Designing a nanobody against a Tox-PL-2 domain

An oily patch with a polar rim poses a chemical problem: a binder must cover the nonpolar side chains closely without stranding charges or hydrogen-bonding groups away from water. The site considered here, on a Tox-PL-2 domain-containing protein from Nostocales, is such a patch, spread over helix, strands and loops. All structures are computed rather than measured, and each change in binding reflects how a structure prediction model rates that mutant's interface.

Target sequence: MSTKHHNEIAIKELLIEQGVLGKHIKLDTGSQDPLYGRIYDDSIGELIATTGHHEGISIEIDGQEIVFDNIHSQGILRLVWMQNLYSPLLDAGGRYEIIENEF

Starting nanobody: QVQLQESGGGLVQPGGSLTLSCAASGYTYRIFIMGWFRQAPGKENEGVAAIFSIIDFTTYADSVKGRFTISRDNAKDTVYLRMNSLKPEDTAIYYCASIEINFGSISDFDYWGQGTQVTVSS

Folding the sequences together gives this model.
């Protein structure tokens, strides 16, 4: 019999063994309206979504949560990442819907 | 469906170097992780290195830190494992594996390649 072993999530196990906790973060304005479906990143002064959806991954190392997305490929503190994101939704008193899943 | 193809294995002398390649296709999502694993005869599979597809993050097992380097090309669909200072104990079948990060769940299964043999002569 082959000694080949398939762990169900072997990559996750490698990350955990090295002290890395990973999460997939989805951020949603809850609307595809032409105004409220917009998300800007103030760090670059640009519109980054028109569908109300943006996502990234976070990695926690030694108690610090660092977020990576297509704009911040070298990482950014989660608090700063959230501060950079803007939608007209927020001016209307709304809040992002945030879904996180460990990987 | 995700397909992974490894190449670059072979026979090498102790202290030598090899570079393995893993070509990936069929990803549905934008964010995925690729990793290298190895299995020596009679041993459990062990993780070697992992890299994210669109970000600058890599990690290594302690046994290979400083000797192995994982990297990706500009297209981010091919991942390399450069192995330097090879030792007989690095002899194993090396597998490429990947996982797509998807909404609502962590995948129950990694996708795996067929493996490529690395033999370090003693």
């Amino acid at each position: 019999m082959s000694t080949k072993h398939h762990n169900e999530i072997a990559i996750k196990e490698l990350l955990i063994e090295q002290g890395v906790l990973g999460k997939h973060i989805k951020l949603d304005t809850g609307s595809q309206d032409p105004l409220y479906g917009r998300i800007y990143d103030d760090s670059i002064g640009e519109l980054i979504a028109t569908t109300g959806h943006h996502e990234g991954i976070s990695i926690e190392i030694d108690g610090q949560e660092i977020v990576f997305d297509n704009i911040h490929s070298q990482g950014i503190l989660r608090l700063v990442w959230m501060q950079n994101l803007y939608s007209p939704l927020l001016d209307a008193g709304g809040r992002y819907e945030i879904i996180e899943n460990e990987f | 469906q995700v397909q992974l193809q490894e190449s670059g294995g072979g026979l090498v002398q102790p202290g030598g170097s090899l570079t393995l390649s893993c070509a990936a296709s069929g990803y549905t999502y934008r964010i995925f992780i690729m990793g290298w694993f190895r299995q020596a005869p009679g041993k459990e599979n062990e993780g070697v290195a992992a890299i994210f597809s669109i970000i600058d993050f890599t990690t290594y097992a302690d046994s290979v830190k400083g000797r192995f380097t994982i990297s990706r090309d500009n297209a981010k669909d091919t991942v390399y494992l450069r192995m330097n200072s090879l030792k007989p104990e690095d002899t194993a079948i090396y597998y490429c594996a990947s996982i797509e990060i998807n909404f609502g769940s962590i995948s129950d299964f990694d996708y795996w390649g067929q493996g490529t043999q690395v033999t370090v002569s003693s």

Residues are numbered sequentially along each chain, not by an antibody scheme. At the start, the binder's CDR2 residues F52, I55 and F57 cover the target's V20, I59, I61 and F68, while the binder's I33, F37, I99 and D110 gather around the target's helical I11. Each mutant is made from, and compared with, the best design so far, called the incumbent.

1. What does I54S+I106L do to the starting design? It makes a far better predicted binder. In CDR2, I54 only grazes the target's S73, whereas S54 hydrogen-bonds to that residue's backbone and rests against the target's Q74. A small hydroxyl plausibly suits this polar loop. In CDR3, I106 lies against the target's F103, while L106 meets the target's strand residue I57. The binder's R30 also gains contact with the target's S73. Neither mutation can take sole credit, and both pass into the new incumbent.

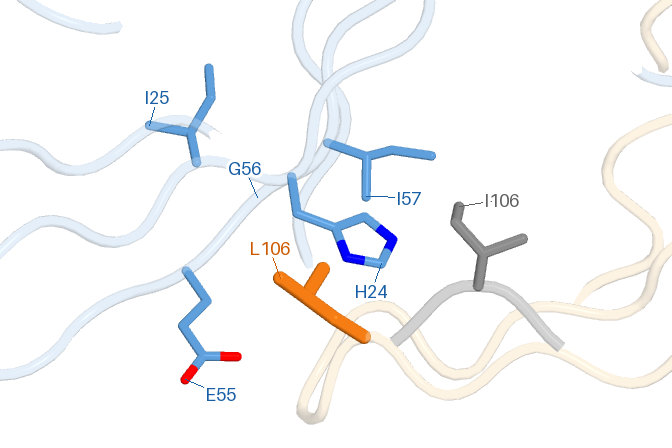
I106L near the target's H24, E55, G56 and I57, with the old binder laid onto the new pose, the old side chain gray, the new one orange and target residues blue. Only one of the repeated predictions is pictured each time, with dashes for its possible hydrogen bonds; the text goes by what most predictions agree on, which may be fewer bonds.

2. How does L106N fare? The mutant is a poorer predicted binder, so L106 stays. Asparagine leaves the target's I57 and touches its H24 instead. The binder's F32 also loses the target's I57 and I59, and its R30 loses the target's S73. An amide is close to leucine in size but cannot offer the same oily surface, and the swap appears to loosen neighboring contacts too.

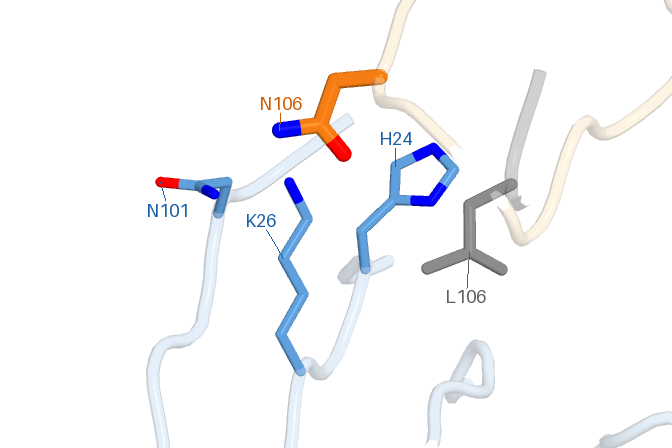
L106N near the target's H24, K26 and N101, with the old binder laid onto the new pose.

3. What comes of F52Y+D108H? A far poorer predicted binder results, and it is set aside. In the incumbent, CDR2's F52 lies against the target's L15 and I59, while CDR3's D108 has no consistent partner. The mutant cannot be placed reliably on the target, so its contacts are unknown. Tyrosine may push a hydroxyl into a nonpolar spot, but the histidine could also contribute.

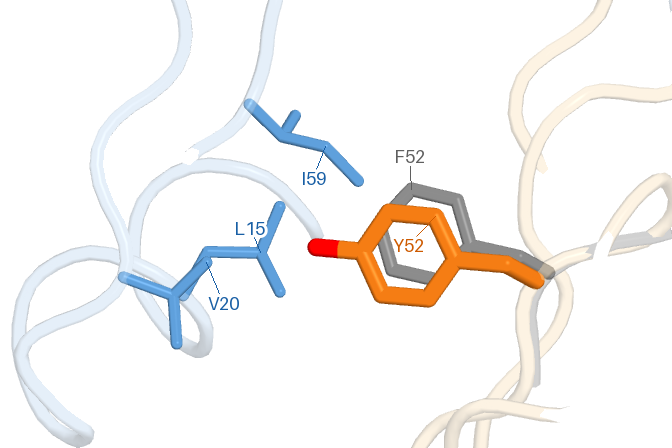
F52Y with the target's L15, V20 and I59.

4. What happens with R30G, in CDR1? This is a poorer predicted binder than the incumbent, which keeps its place. R30 leans on the target's S73, and glycine makes no lasting contact. Losing that touch may matter, as may the extra freedom that glycine gives the loop's backbone.

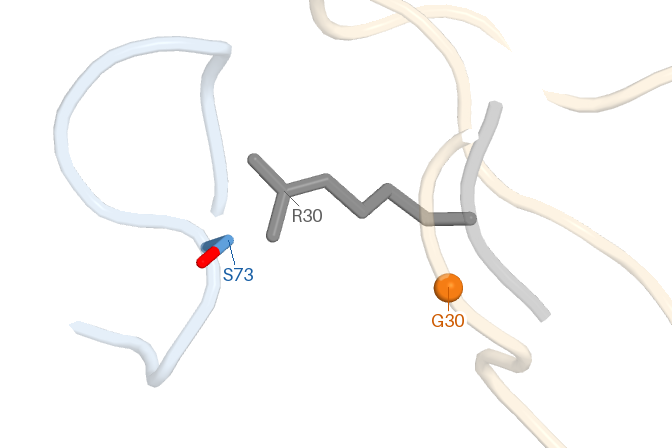
R30G with the target's S73.

5. How does the binder respond to F103I, in CDR3? It becomes a far poorer predicted binder, and the mutation is dropped. The binder's F103 sits against the target's loop residue N70; with isoleucine there, no dependable pose emerges. Both side chains are hydrophobic, so the ring's flat shape and reach probably matter, either at the interface or in supporting CDR3.

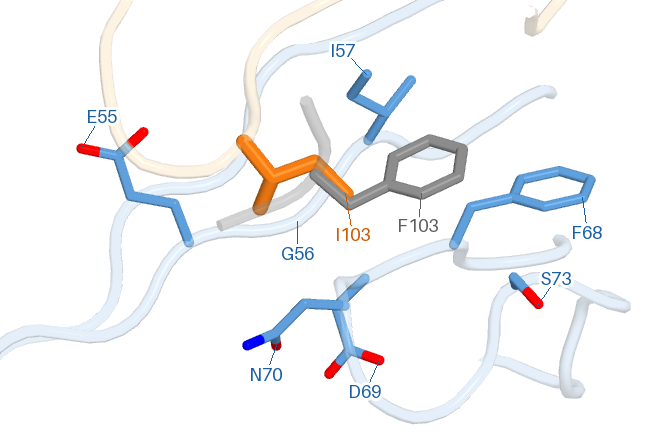
The binder's F103I with the target's I57, F68, D69, N70 and S73.

6. Where does S54Y+L106K+D110I lead? It leads to a far poorer predicted binder, with no trustworthy pose, and the incumbent stands. Tyrosine replaces the small serine bonded to the backbone of the target's S73. Lysine puts a charge where leucine meets the target's I57. Isoleucine replaces a CDR3 aspartate that touches the target's E8, an acid beside an acid. Any relief of that repulsion is not enough, and the individual effects cannot be separated.

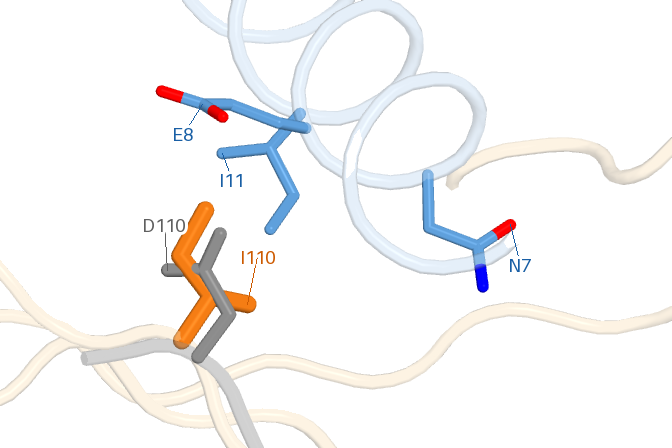
D110I with the target's N7, E8 and I11.

7. What about D110G by itself? The mutant is a poorer predicted binder and is not kept. Glycine removes the like-charge pairing with the target's E8, but also the contact, and only brushes the target's K4 and N7. The binder's S54 loses its hydrogen bond to the backbone of the target's S73 as well. The aspartate seems to contribute more than its awkward charge costs.

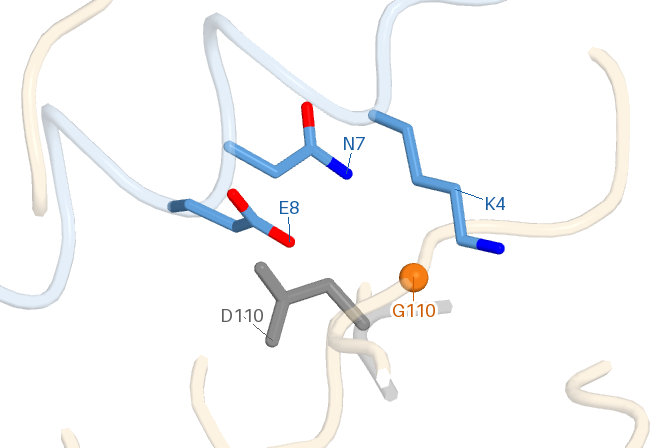
D110G with the target's K4, N7 and E8.

8. What is the effect of T59S+I99P+F103L? Together they give a far poorer predicted binder, which goes no further. In the incumbent, CDR2's T59 touches the target's L14 and Q18, while CDR3's I99 and F103 meet the target's I11 and N70, respectively. The mutant's placement is too uncertain to give new contacts. Serine loses a methyl group, proline constrains the backbone, and leucine removes the ring. That last change echoes F103I, although any of the three could be responsible.

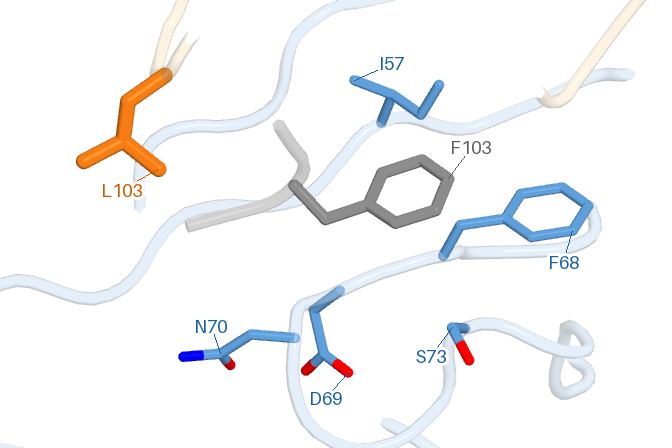
The binder's F103L near the target's I57, F68, D69, N70 and S73, with the mutant laid onto the earlier design's pose.

9. How does F32I, in CDR1, compare? It is a poorer predicted binder, so F32 remains. The phenylalanine spans the target's I57, I59 and F68, whereas isoleucine keeps only F68. A broad ring can bridge side chains on neighboring strands, and the smaller, branched replacement probably leaves part of that surface uncovered.

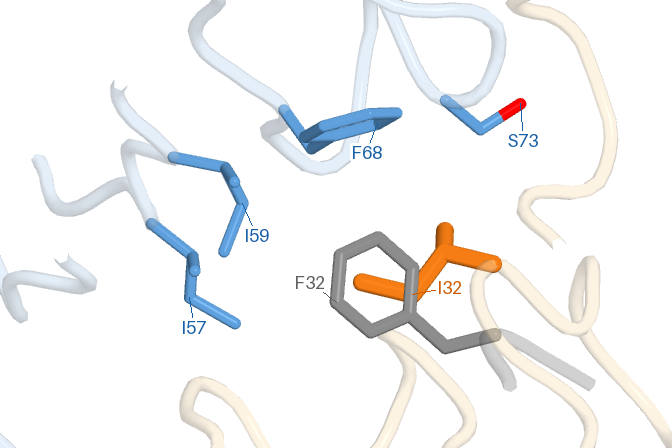
F32I with the target's I57, I59, F68 and S73.

10. What follows from A50D, in CDR2? The result is a far poorer predicted binder, and alanine is retained. A50 makes only glancing contact with the target's L14, and the aspartate mutant has no convincing pose. A carboxylate here would probably have to shed water beside a leucine with little compensation. Even a light contact can mark a position that is sensitive to size or charge.

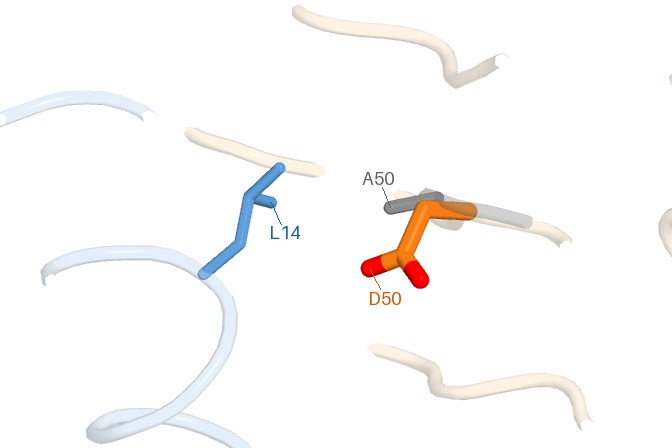
A50D with the target's L14.

11. How does I55V+F57P+G104V turn out? This combination is a far poorer predicted binder, lacks a reliable pose, and is discarded. In the incumbent, CDR2's I55 meets the target's F68, and F57 covers the target's V20 and I61. CDR3's G104 skims the target's E55 and N70. Valine and proline shrink the oily face of CDR2, while valine in place of glycine could crowd or stiffen CDR3. Which matters most is unresolved.

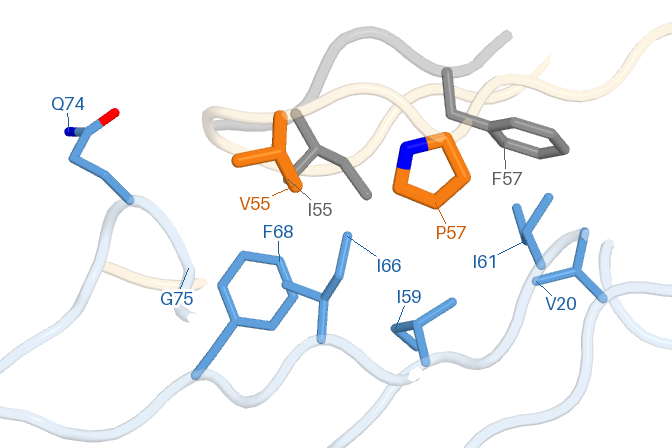
F57P and I55V with the target's V20, I59, I61, I66 and F68.

12. What does F52Y+I55Y bring? It yields a far poorer predicted binder that cannot be positioned with confidence, leaving the incumbent unchanged. The binder's F52 faces the target's L15 and I59, and its I55 faces the target's F68, so both tyrosines add bulk and polarity over nonpolar ground. F52Y has now appeared in two such mutants, which casts suspicion on it, but it is not tested alone.

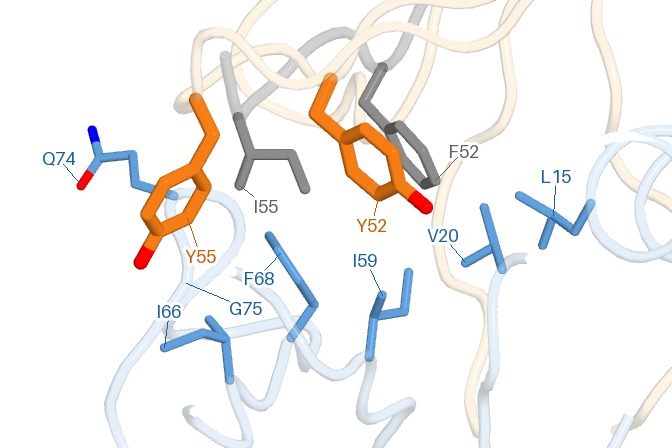
I55Y and F52Y with the target's L15, V20, I59, I66 and F68.

13. What does I33V+I99L+D110E do? The mutant is a better predicted binder, and all three mutations are carried forward. In CDR1, I33 just reaches the target's L15, whereas V33 settles against its I11. L99 keeps isoleucine's contact with the target's I11 and adds I9 and K12. E110 leaves the target's E8, lies along its I9, A10 and I11, and hydrogen-bonds to the backbone of A10 and I11. These residues begin a helix, where exposed backbone NH groups suit a carboxylate, and glutamate's extra length may bring them within reach. The binder's D108 also gains a salt bridge to the target's K12. The gain belongs to the set as a whole.

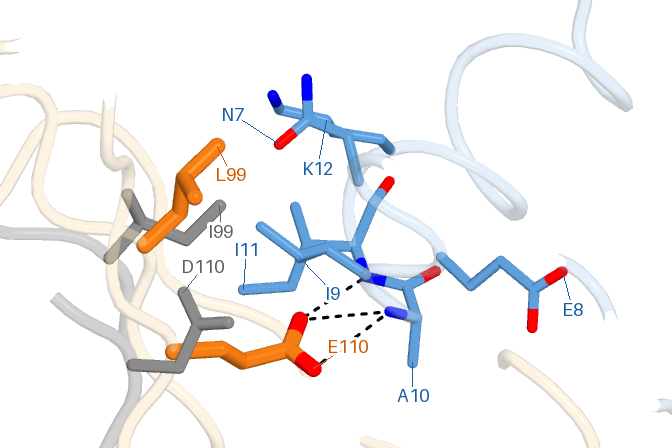
D110E and I99L with the target's E8, I9, A10, I11 and K12.

14. How does R30D fare in this background? It gives a better predicted binder and becomes the incumbent. By now the binder's R30 has no persistent target contact, and D30 only lightly touches the target's S73, so the contacts do not explain the gain. Given the earlier result with glycine, simply removing arginine is unlikely to be the whole story.

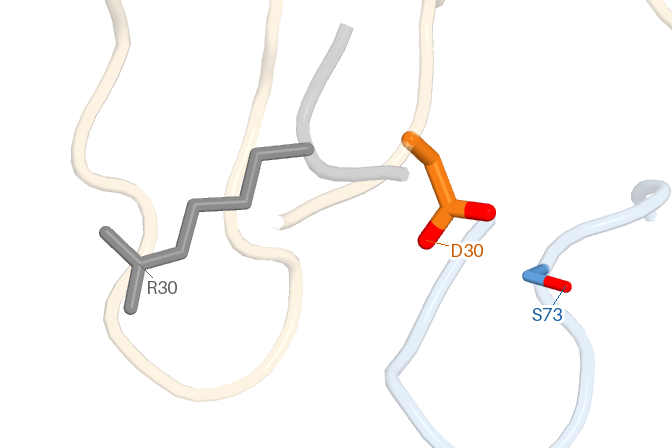
R30D with the target's S73.

15. What changes with S53I+G104D? As a predicted binder the mutant is about level with the incumbent, which stays. Neither serine nor isoleucine at CDR2 position 53 holds a target contact, and D104 grazes the target's N70 just as glycine does. Elsewhere, the binder's F52 gains the target's V20, while its I55 loses the target's I66 and its F103 loses the target's I57. The mutated positions appear peripheral enough to tolerate these substitutions.

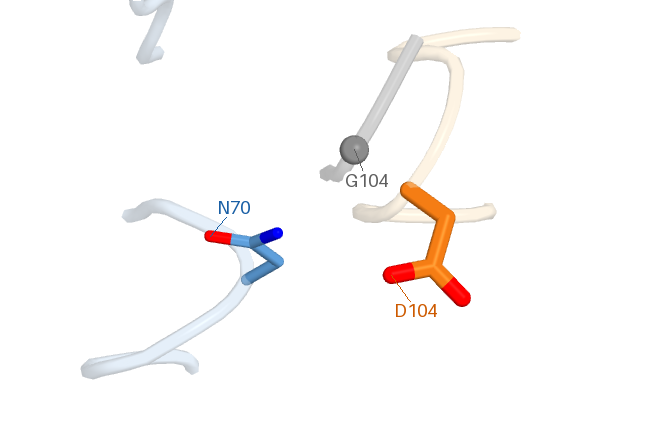
G104D with the target's N70.

16. What results from I55Y+D108S+E110R? The mutant is a far poorer predicted binder, with a shifted pose, and is not adopted. I55 lies against the target's I66 and F68; Y55 keeps I66 but trades F68 for I61 and G75. S108 touches the target's E8 and forfeits the salt bridge to its K12. R110 has no stable partner, so the hydrogen bonds to the start of the helix vanish. The binder's S53 forms a new hydrogen bond to the backbone of the target's S73, and its T59 and the backbone of its Y60 bond to the target's Q18. Meanwhile, the binder's F32 loses the target's I59, and its F37 and A97 lose the target's I11. The new polar contacts apparently cannot repay these losses, though no single mutation can be blamed.

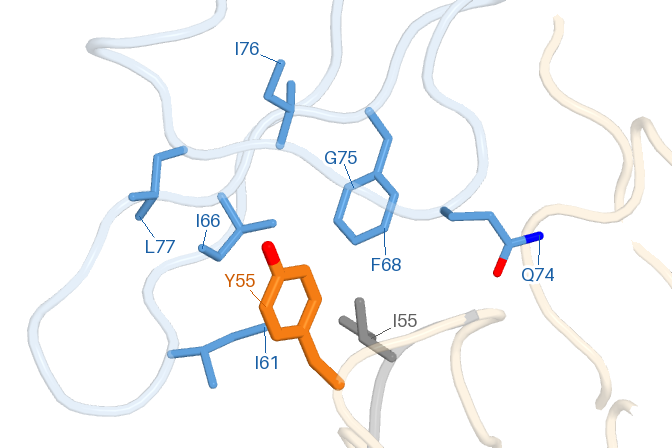
I55Y with the target's I61, I66, F68, Q74 and G75.

The best design overall is mutant 14, which carries R30D+I33V+I54S+I99L+I106L+D110E. It is a far better predicted binder than the start, and its interface is modelled with confidence.

Final nanobody: QVQLQESGGGLVQPGGSLTLSCAASGYTYDIFVMGWFRQAPGKENEGVAAIFSSIDFTTYADSVKGRFTISRDNAKDTVYLRMNSLKPEDTAIYYCASLEINFGSLSDFEYWGQGTQVTVSS

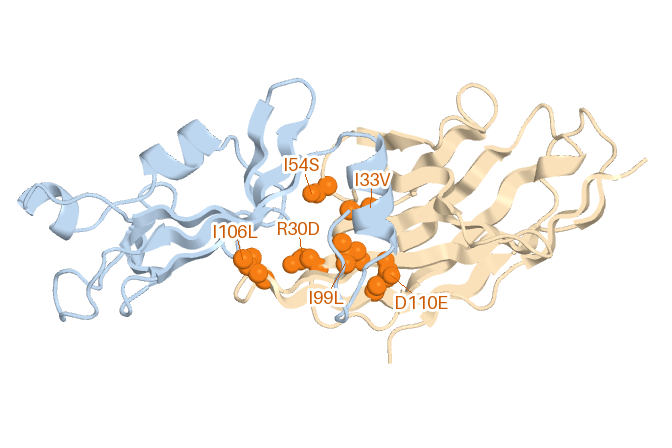
The whole final complex, with the target pale blue, the binder pale orange and the side chains that differ from the start as orange spheres.

What does this target want from a binder? The predictions favor broad nonpolar cover of its strands, especially I57, I59 and F68. Single mutations support aromatic rings at the binder's F32 and F103 and a hydrophobic leucine at 106. The binder's F52, I55 and F57 extend that cover to the target's L15, V20, I61 and I66, although they are changed only in combinations.

At the target's helix, the favored design surrounds I11 with the binder's V33, F37, A97 and L99. Acids sit at the edge, with the binder's E110 bonding to the backbone of the target's A10 and I11, and its D108 pairing with the target's K12. Near the target's S73 and Q74, the predictions favor the binder's small, polar S54, introduced together with L106, and an aspartate at 30, for reasons that remain unclear.

The predictions disfavor trading the binder's rings at 32 or 103 for isoleucine, putting an acid at 50 or an amide at 106, and using glycine at 30 or 110. On the weaker evidence of combined mutations, they also argue against tyrosine at 52 or 55, proline at 57 or 99, and a positive charge at 106 or 110.